# Fitting a helical minibinder to a DUF732 protein

The starting design is a 64-residue minibinder whose two helices, joined by a short loop, lie against a DUF732 domain-containing protein from Pseudonocardiaceae.

Target sequence: MSTTTRRLLSACVLASTLFPLVGAPAMADTVTGVYHGSGYSDWGFAIHYARAQAGQRAAADGFAYEDCVETETVIRMFEAHVTWECTRET

Starting binder: SEKEIIKEALKKKKKSEEKVVFEMLEEAKKNGPGNKKLIEELEKMLEMIDEQFKKDMKIVEELD

This is the structural model for those sequences.
């Protein structure tokens, strides 16, 4: 009787302290941004210019390269366009 | 000669491509040390431009 009841109360207390701790600082504030880049090159470097432009725009808002994912890539003859979605903690 | 016209066009193309990269490098350096990876990628692009120029120039030199 008492042993089972004490264990349930202890589990509830531990769960309460763990849940607030897990939910607050690790998940509280994130910043996201969407950045477009485009480029042109007769030598076929347009995709590299497009990616560099998106990265520069993201960096101006404080995103590192590792914060970003390329979600759209369009390559035509001598031009390219990309979209980056970036996420970081504040 | 026709060969020399092509060589001059290649030199102008190289300069045009380099100008784009240099402008991006100047802007990236203004944002401080947080742009290390971007700066490294832009410097790799300068190597790619140089390699492509050498390849194209070799092809032109072998035209006859």
């Amino acid at each position: 009787m008492s042993t089972t009841t004490r264990r349930l109360l202890s589990a509830c207390v531990l769960a309460s302290t763990l849940f607030p701790l897990v939910g607050a600082p690790a998940m509280a504030d994130t910043v996201t941004g969407v950045y477009h880049g485009s480029g042109y090159s007769d030598w076929g470097f347009a995709i590299h210019y497009a990616r560099a432009q998106a990265g520069q725009r993201a960096a101006a808002d404080g995103f590192a390269y590792e914060d970003c994912v390329e979600t759209e890539t369009v390559i035509r003859m001598f031009e390219a366009h990309v979209t980056w979605e970036c996420t970081r903690e504040t | 000669s026709e060969k020399e016209i092509i060589k001059e066009a290649l030199k102008k193309k190289k300069k045009s491509e380099e100008k784009v990269v240099f402008e991006m490098l100047e802007e990236a350096k203004k944002n401080g040390p947080g742009n290390k990876k971007l700066i490294e990628e832009l410097e790799k692009m300068l190597e790619m431009i140089d390699e492509q120029f050498k390849k194209d120039m070799k092809i032109v030199e072998e035209l006859d």

At one end of the interface, binder K13, K14, E17, Q52, F53 and D56 surround W43 in a target loop. In the middle, binder V20, V21, M45, M48 and I49 cover the target's helical residues F45, H48 and Y49. Toward the binder's loop, its M24, E27, K37 and L38 meet target A52, Q56, Y65 and E66.

All structures and binding outcomes here come from computation, with nothing measured. Each round modifies the best design so far, called the parent sequence.

## The two ends of the interface

Round 1 pairs N35S with D56L. Binder N35 grazes target A59, and binder D56 hydrogen-bonds to target W43. The predicted outcome for engagement of the target is an improvement, so both replacements enter the parent sequence. Binder S35 remains peripheral, L56 rests against target W43, and binder N31 picks up target A59. Nonpolar contact with the indole ring is a plausible benefit, though neither replacement is tested alone.

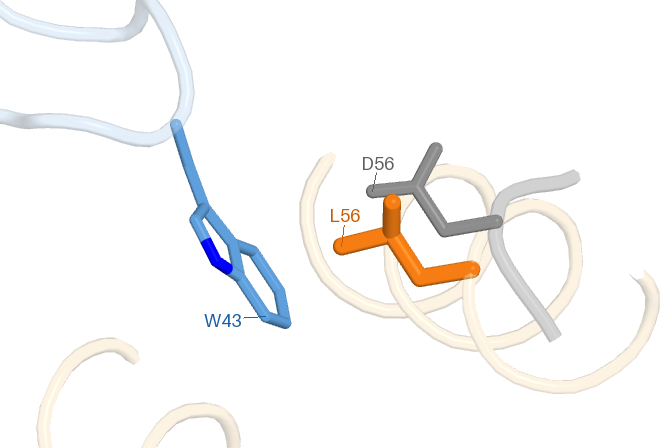
D56L beside target W43, with the old side chain in gray, the new one in orange and the target residue in blue. The close-ups each come from a single predicted structure, whose polar contacts are dashed; the description keeps to bonds found in a majority of the models.

Round 2 combines A28W, N31R, F53L and L56F. Binder A28 skims target Q56, N31 lies against target A59, and binder F53 and L56 contact target W43. We'd expect this variant to bind more weakly than the parent sequence, which stays. The new tryptophan reaches target Q56 and A59, but the arginine makes only glancing contacts, and binder L38 moves from target A52 to G55. Both other replacements still meet target W43, and no single culprit stands out.

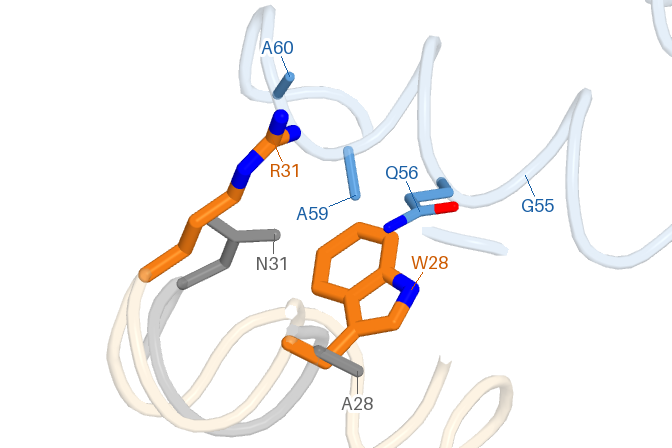
N31R and A28W near target G55, Q56, A59 and A60, with the old binder laid onto the new pose.

## The central helix and the binder's periphery

For round 3, consider L42Y, at a binder leucine that only brushes target A52. Relative to the parent sequence, predicted affinity is sharply lowered, and leucine stays. The tyrosine sits against target A52 and hydrogen-bonds to its backbone and to target Q56, while binder L38 again trades target A52 for G55. Fitting a large ring here probably costs more than the hydrogen bonds return.

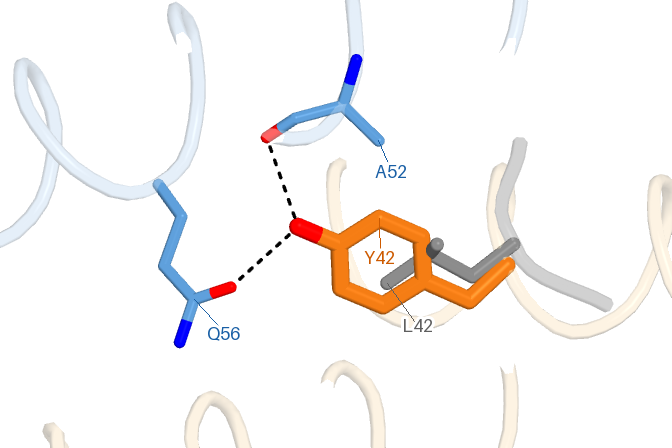
L42Y with target A52 and Q56.

Round 4 tries V20K, where the binder's valine leans on target Y49. According to the prediction, this makes the binder better at holding the target, and it is kept. Lysine preserves that contact and adds a hydrogen bond to the backbone of target Y40. Its hydrocarbon stem likely does the valine's job while its amine reaches a polar partner.

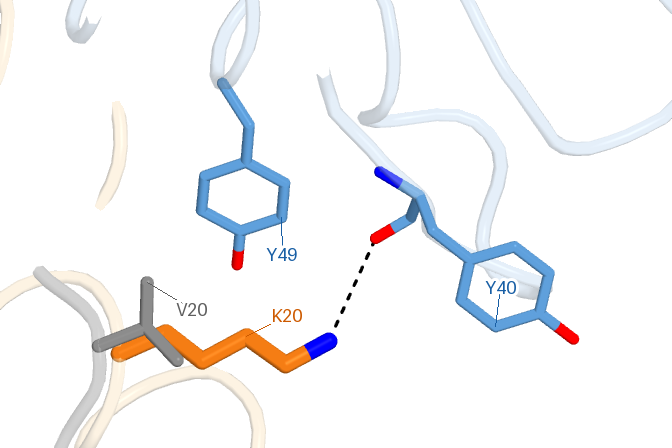
V20K with target Y40 and Y49.

Round 5 makes F22E, at a binder position with no lasting target contact. In modelled binding it roughly matches the parent sequence and is not adopted. Glutamate finds no steady partner either, which probably explains why such a big chemical change matters so little.

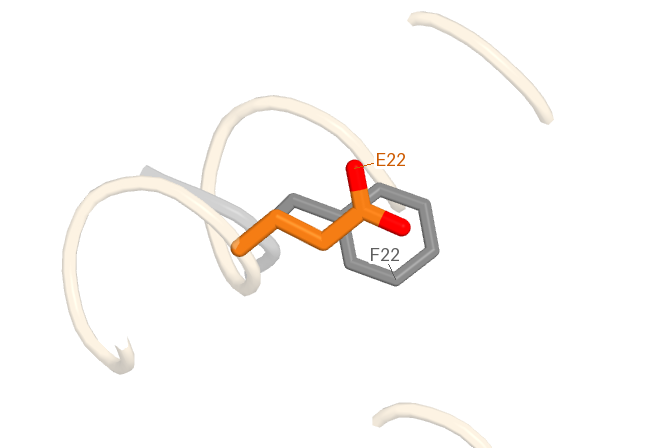
F22E, with no target residue near enough to draw.

Round 6 reverses a charge with K11E, another binder position without a persistent partner. The variant is predicted to associate about as readily as the parent sequence, so lysine stays. The glutamate also remains off the target, suggesting that this charge has little bearing on the interface.

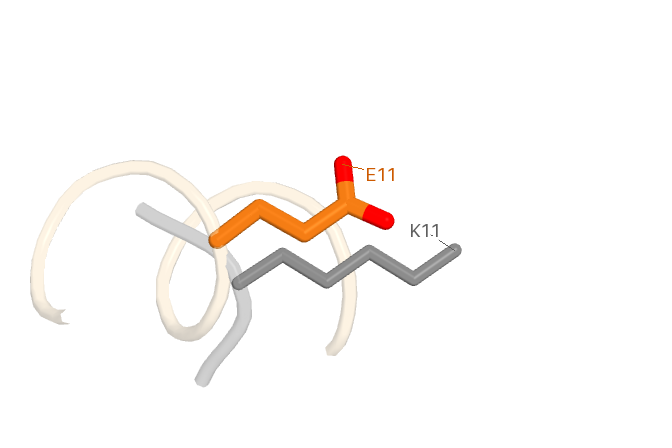
K11E, with no target residue within drawing range.

## The face around target F45, H48 and A52

Round 7 introduces M45V, replacing a binder methionine that spans target H48 and Y49. The computed outcome for target engagement is a gain, and valine is carried forward. It contacts only target H48, but binder L42 now settles against target A52, and binder G34 forms a backbone-to-backbone hydrogen bond with target Y65. Binder E17 loses a backbone hydrogen bond to target Y49, and binder Q52 leaves target F45. The shorter side chain may let the second helix seat better overall.

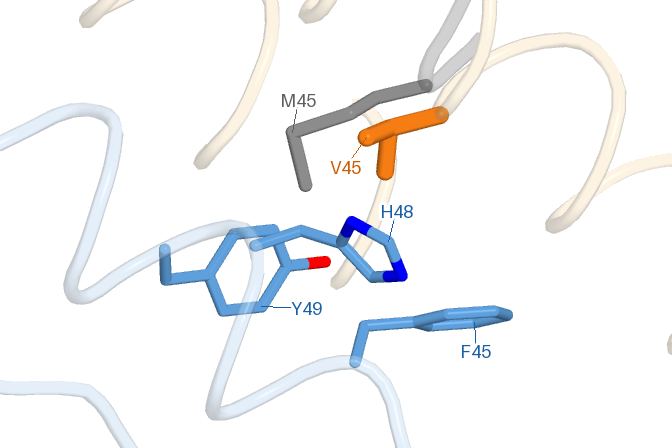
M45V with target F45, H48 and Y49.

Round 8 applies L42Y now that the binder's leucine rests on target A52. We'd expect binding to be far weaker than that of the parent sequence, which is retained. Tyrosine again contacts target A52 and bonds to its backbone, but binder L38 loses that alanine, and the bond between binder G34 and target Y65 disappears. The ring seems to unsettle its neighbours.

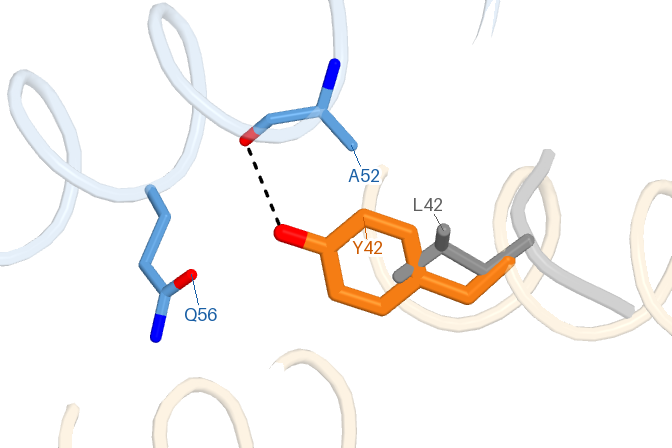
L42Y beside target A52 and Q56.

In round 9, consider K14A, E41D, M48A and F53W. Binder K14 and E41 lightly touch target W43 and Y65 respectively, binder M48 covers target F45 and H48, and binder F53 meets target W43. Modelled affinity is lowered, and the set is dropped. Binder A14, W53 and I49 all contact target W43, and binder D41 remains marginal, but binder A48 no longer reaches target H48. That lost coverage may contribute, although the effects can't be separated.

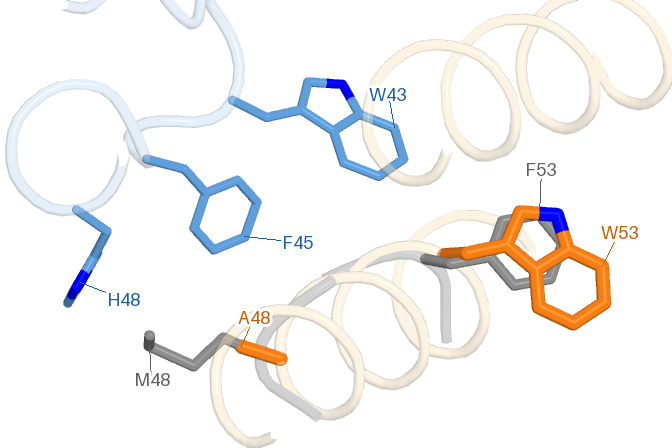
M48A and F53W with target W43, F45 and H48.

Round 10 brings K12E, K13E, M24V and Q52F. On the binder, K12 has no steady partner, K13 forms a salt bridge with target D42, M24 lies on target Y49, and both K13 and Q52 contact target W43. The prediction has this binder holding the target better, and all four join the parent sequence.

Binder V24 now meets target A52 and Q56, while binder F52 bridges target W43 and F45. Binder E13 touches and hydrogen-bonds to target W43, despite sitting near the like charge of target D42, and binder E12 stays free. Binder L10 and E17 gain contacts with target W43 and Y49 respectively, though binder G34 loses its backbone bond and L38 leaves target A52. Better nonpolar fit is a reasonable explanation for the group's gain.

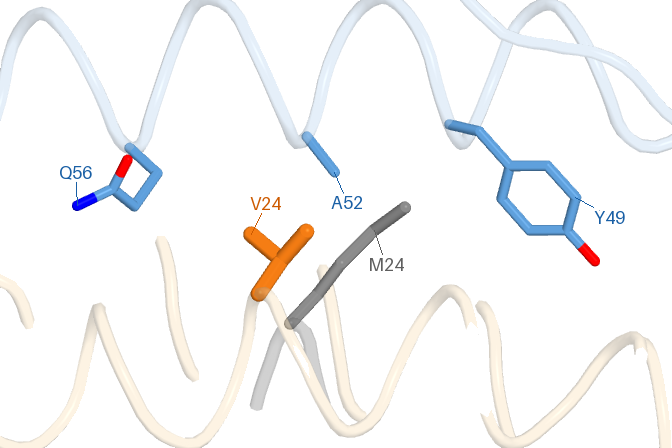
M24V with target Y49, A52 and Q56.

Round 11 tests V24W, N31L, S35L and I49R. Binder V24 contacts target A52 and Q56, binder N31 and, faintly, S35 meet target A59, and binder I49 sits against target F45 and Y49. The set falls far short of the parent sequence in predicted binding and is discarded. No reliable bound arrangement emerges, so new contacts can't be described. Crowding by tryptophan and a charge in an aromatic patch are both possible causes.

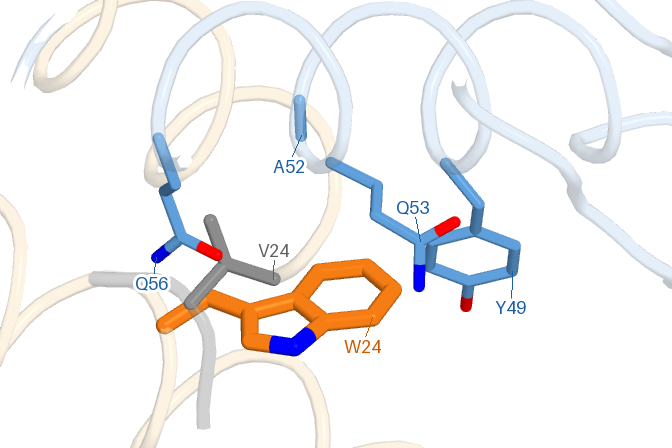
V24W with target Y49, A52, Q53 and Q56.

Round 12 combines E13A, K20R, V45S and I49Y. The old side chains engage, in order, target W43, target Y40 and Y49, target H48, and target F45 and Y49. This variant is expected to associate much less readily than the parent sequence and is set aside. Arginine keeps the lysine's contacts and serine hydrogen-bonds to target H48, but alanine loses the hydrogen bond to target W43, and tyrosine trades target Y49 for W43. The whole binder shifts, taking its V24 off target A52 and Q56, so the loss may reflect poorer seating overall.

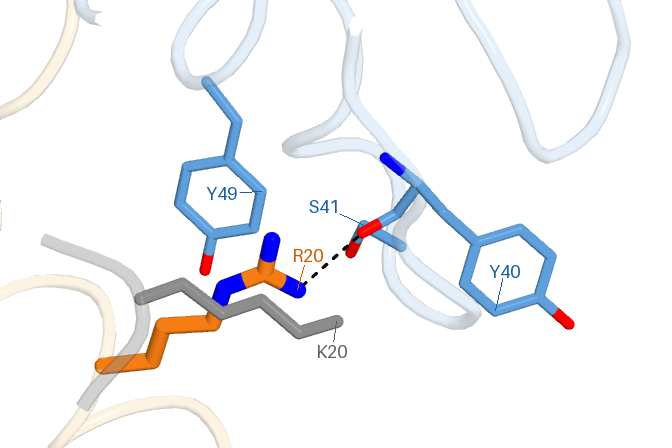
K20R with target Y40, S41 and Y49.

## The surface from target A52 to Y65

Round 13 makes L38H, at a binder leucine nestled against target G55, Q56 and Y65. The predicted outcome for engagement is a large loss, so leucine remains. Histidine keeps target G55 and Y65 but loses Q56, while binder K37 gains a salt bridge to target E66. A flat, polar ring probably fills this spot less well than a branched hydrocarbon.

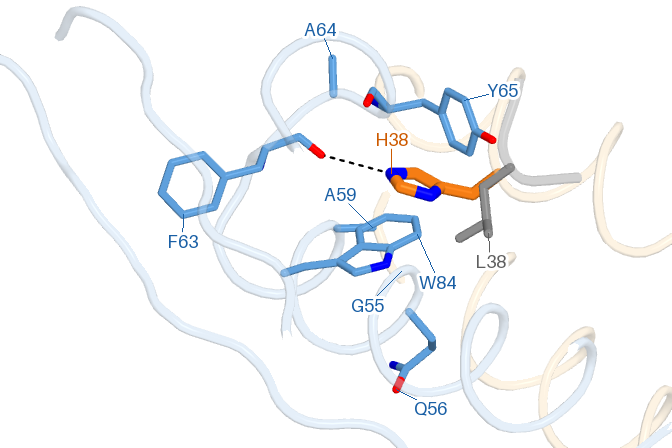
L38H among target G55, Q56, A59, F63, A64, Y65 and W84.

Round 14 puts L42Y into the current parent sequence, where leucine still contacts target A52. We'd expect much weaker binding, and the replacement is rejected. The hydrogen bond to that alanine's backbone returns and binder N31 gains contacts, but binder V24, M48 and I49 lose target Q56, F45 and Y49 respectively. The same result in three backgrounds suggests that tyrosine is too bulky here.

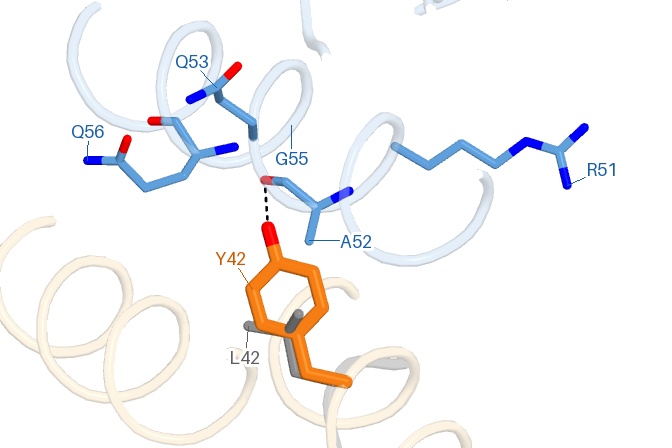
L42Y with target R51, A52, Q53, G55 and Q56.

## The rim from target Y40 to W43

For round 15, consider E17A, E27K, E41K and F53Y. Binder E17 hydrogen-bonds to target S41 and Y49 and lies against W43 and Y49. Binder E27, E41 and F53 contact target Q56, Y65 and W43 respectively. Computed affinity drops steeply, leaving the parent sequence in place. The variant can't be placed on the target with confidence. Removing the side-chain hydrogen bonds of binder E17 is a plausible cause, but the other replacements could share the blame.

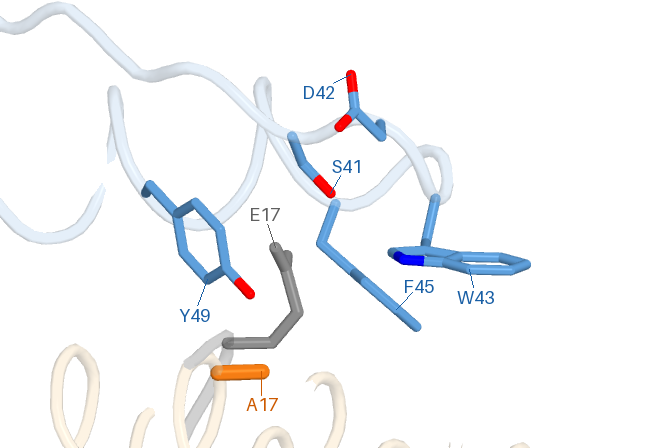
E17A with target S41, D42, W43, F45 and Y49, the variant laid onto the earlier design's pose.

Round 16 tries E13K alone, replacing the binder glutamate that hydrogen-bonds to target W43 near target D42. By the prediction, the binder is about as good at holding the target as before, so glutamate stays. Lysine restores the salt bridge to target D42 and still touches W43. Because undoing K13E costs so little, the gain in round 10 probably comes from the other replacements.

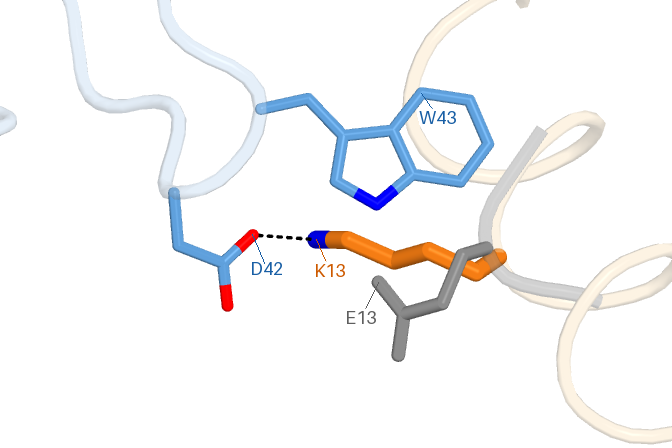
E13K with target D42 and W43.

Round 17 pairs K20Y with L56Q. Binder K20 engages target Y49 and the backbone of Y40, while binder L56 rests on target W43. The pair underperforms the parent sequence in modelled binding and is not kept. Tyrosine turns to target Q53, and the new glutamine has no stable contact. Interactions acquired in rounds 1 and 4 vanish together, and either loss could matter.

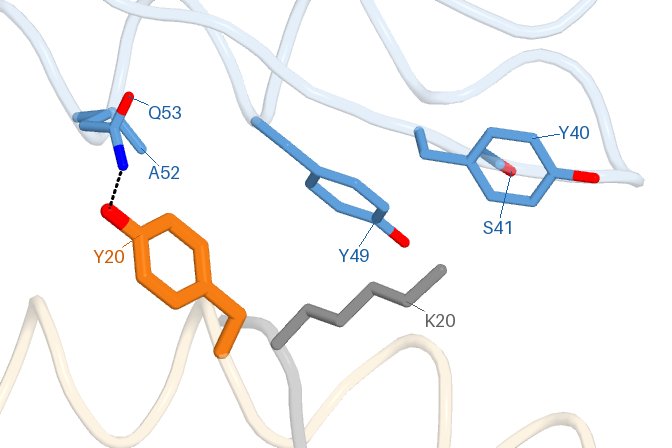
K20Y with target Y40, S41, Y49, A52 and Q53.

Round 18 combines E13R, G34H, L42F and F53L. Binder E13 and F53 contact target W43, binder G34 grazes target A64, and binder L42 sits on target A52. The variant is predicted to associate far less readily, and the parent sequence stands. Arginine forms a salt bridge with target D42, histidine meets target G62, and leucine keeps target W43. Phenylalanine spreads across target H48, Y49 and A52, while binder E17 loses target W43 and its backbone bond to Y49. This fits a size limit at binder position 42, although L42F is not isolated.

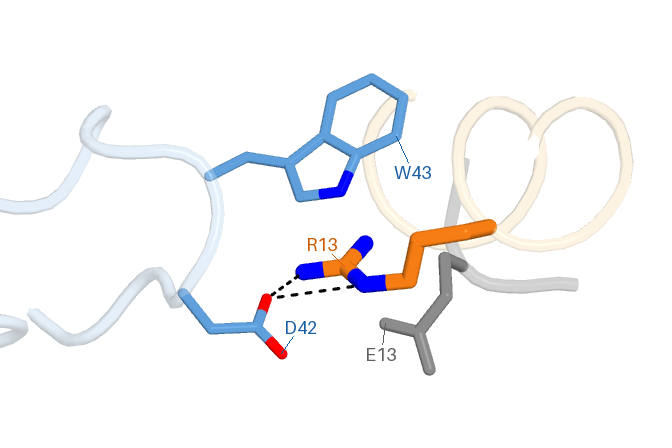
E13R with target D42 and W43.

## The interface as a whole

The best design is the one from round 10. It carries K12E, K13E, V20K, M24V, N35S, M45V, Q52F and D56L, has a confidently modelled interface, and is predicted to bind far better than the start.

Final binder: SEKEIIKEALKEEKKSEEKKVFEVLEEAKKNGPGSKKLIEELEKVLEMIDEFFKKLMKIVEELD

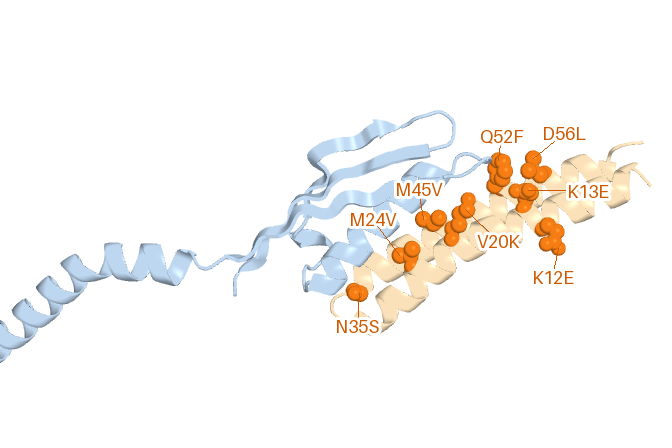
The final complex, with the target in pale blue, the binder in pale orange and side chains that differ from the start as orange spheres.

The predictions favor nonpolar cover for the target's W43 and F45, supplied by binder L10, M48, I49, F52, F53 and L56, though the evidence on these positions comes from contacts and grouped replacements. Along the target's helix they favor modest aliphatic side chains, with valine at binder positions 24 and 45 and leucine at 38 and 42. At the polar rim, they favor a lysine at binder position 20 to reach the backbone of target Y40, and probably a glutamate at 17 to bond with target S41 and Y49.

The clearest things to avoid are an aromatic ring at binder position 42 and histidine at 38, while the charge changes tried alone at 11, 13 and 22 make little predicted difference. In these models, an extra hydrogen bond or salt bridge does not make up for disturbing the close fit around target A52 and Q56.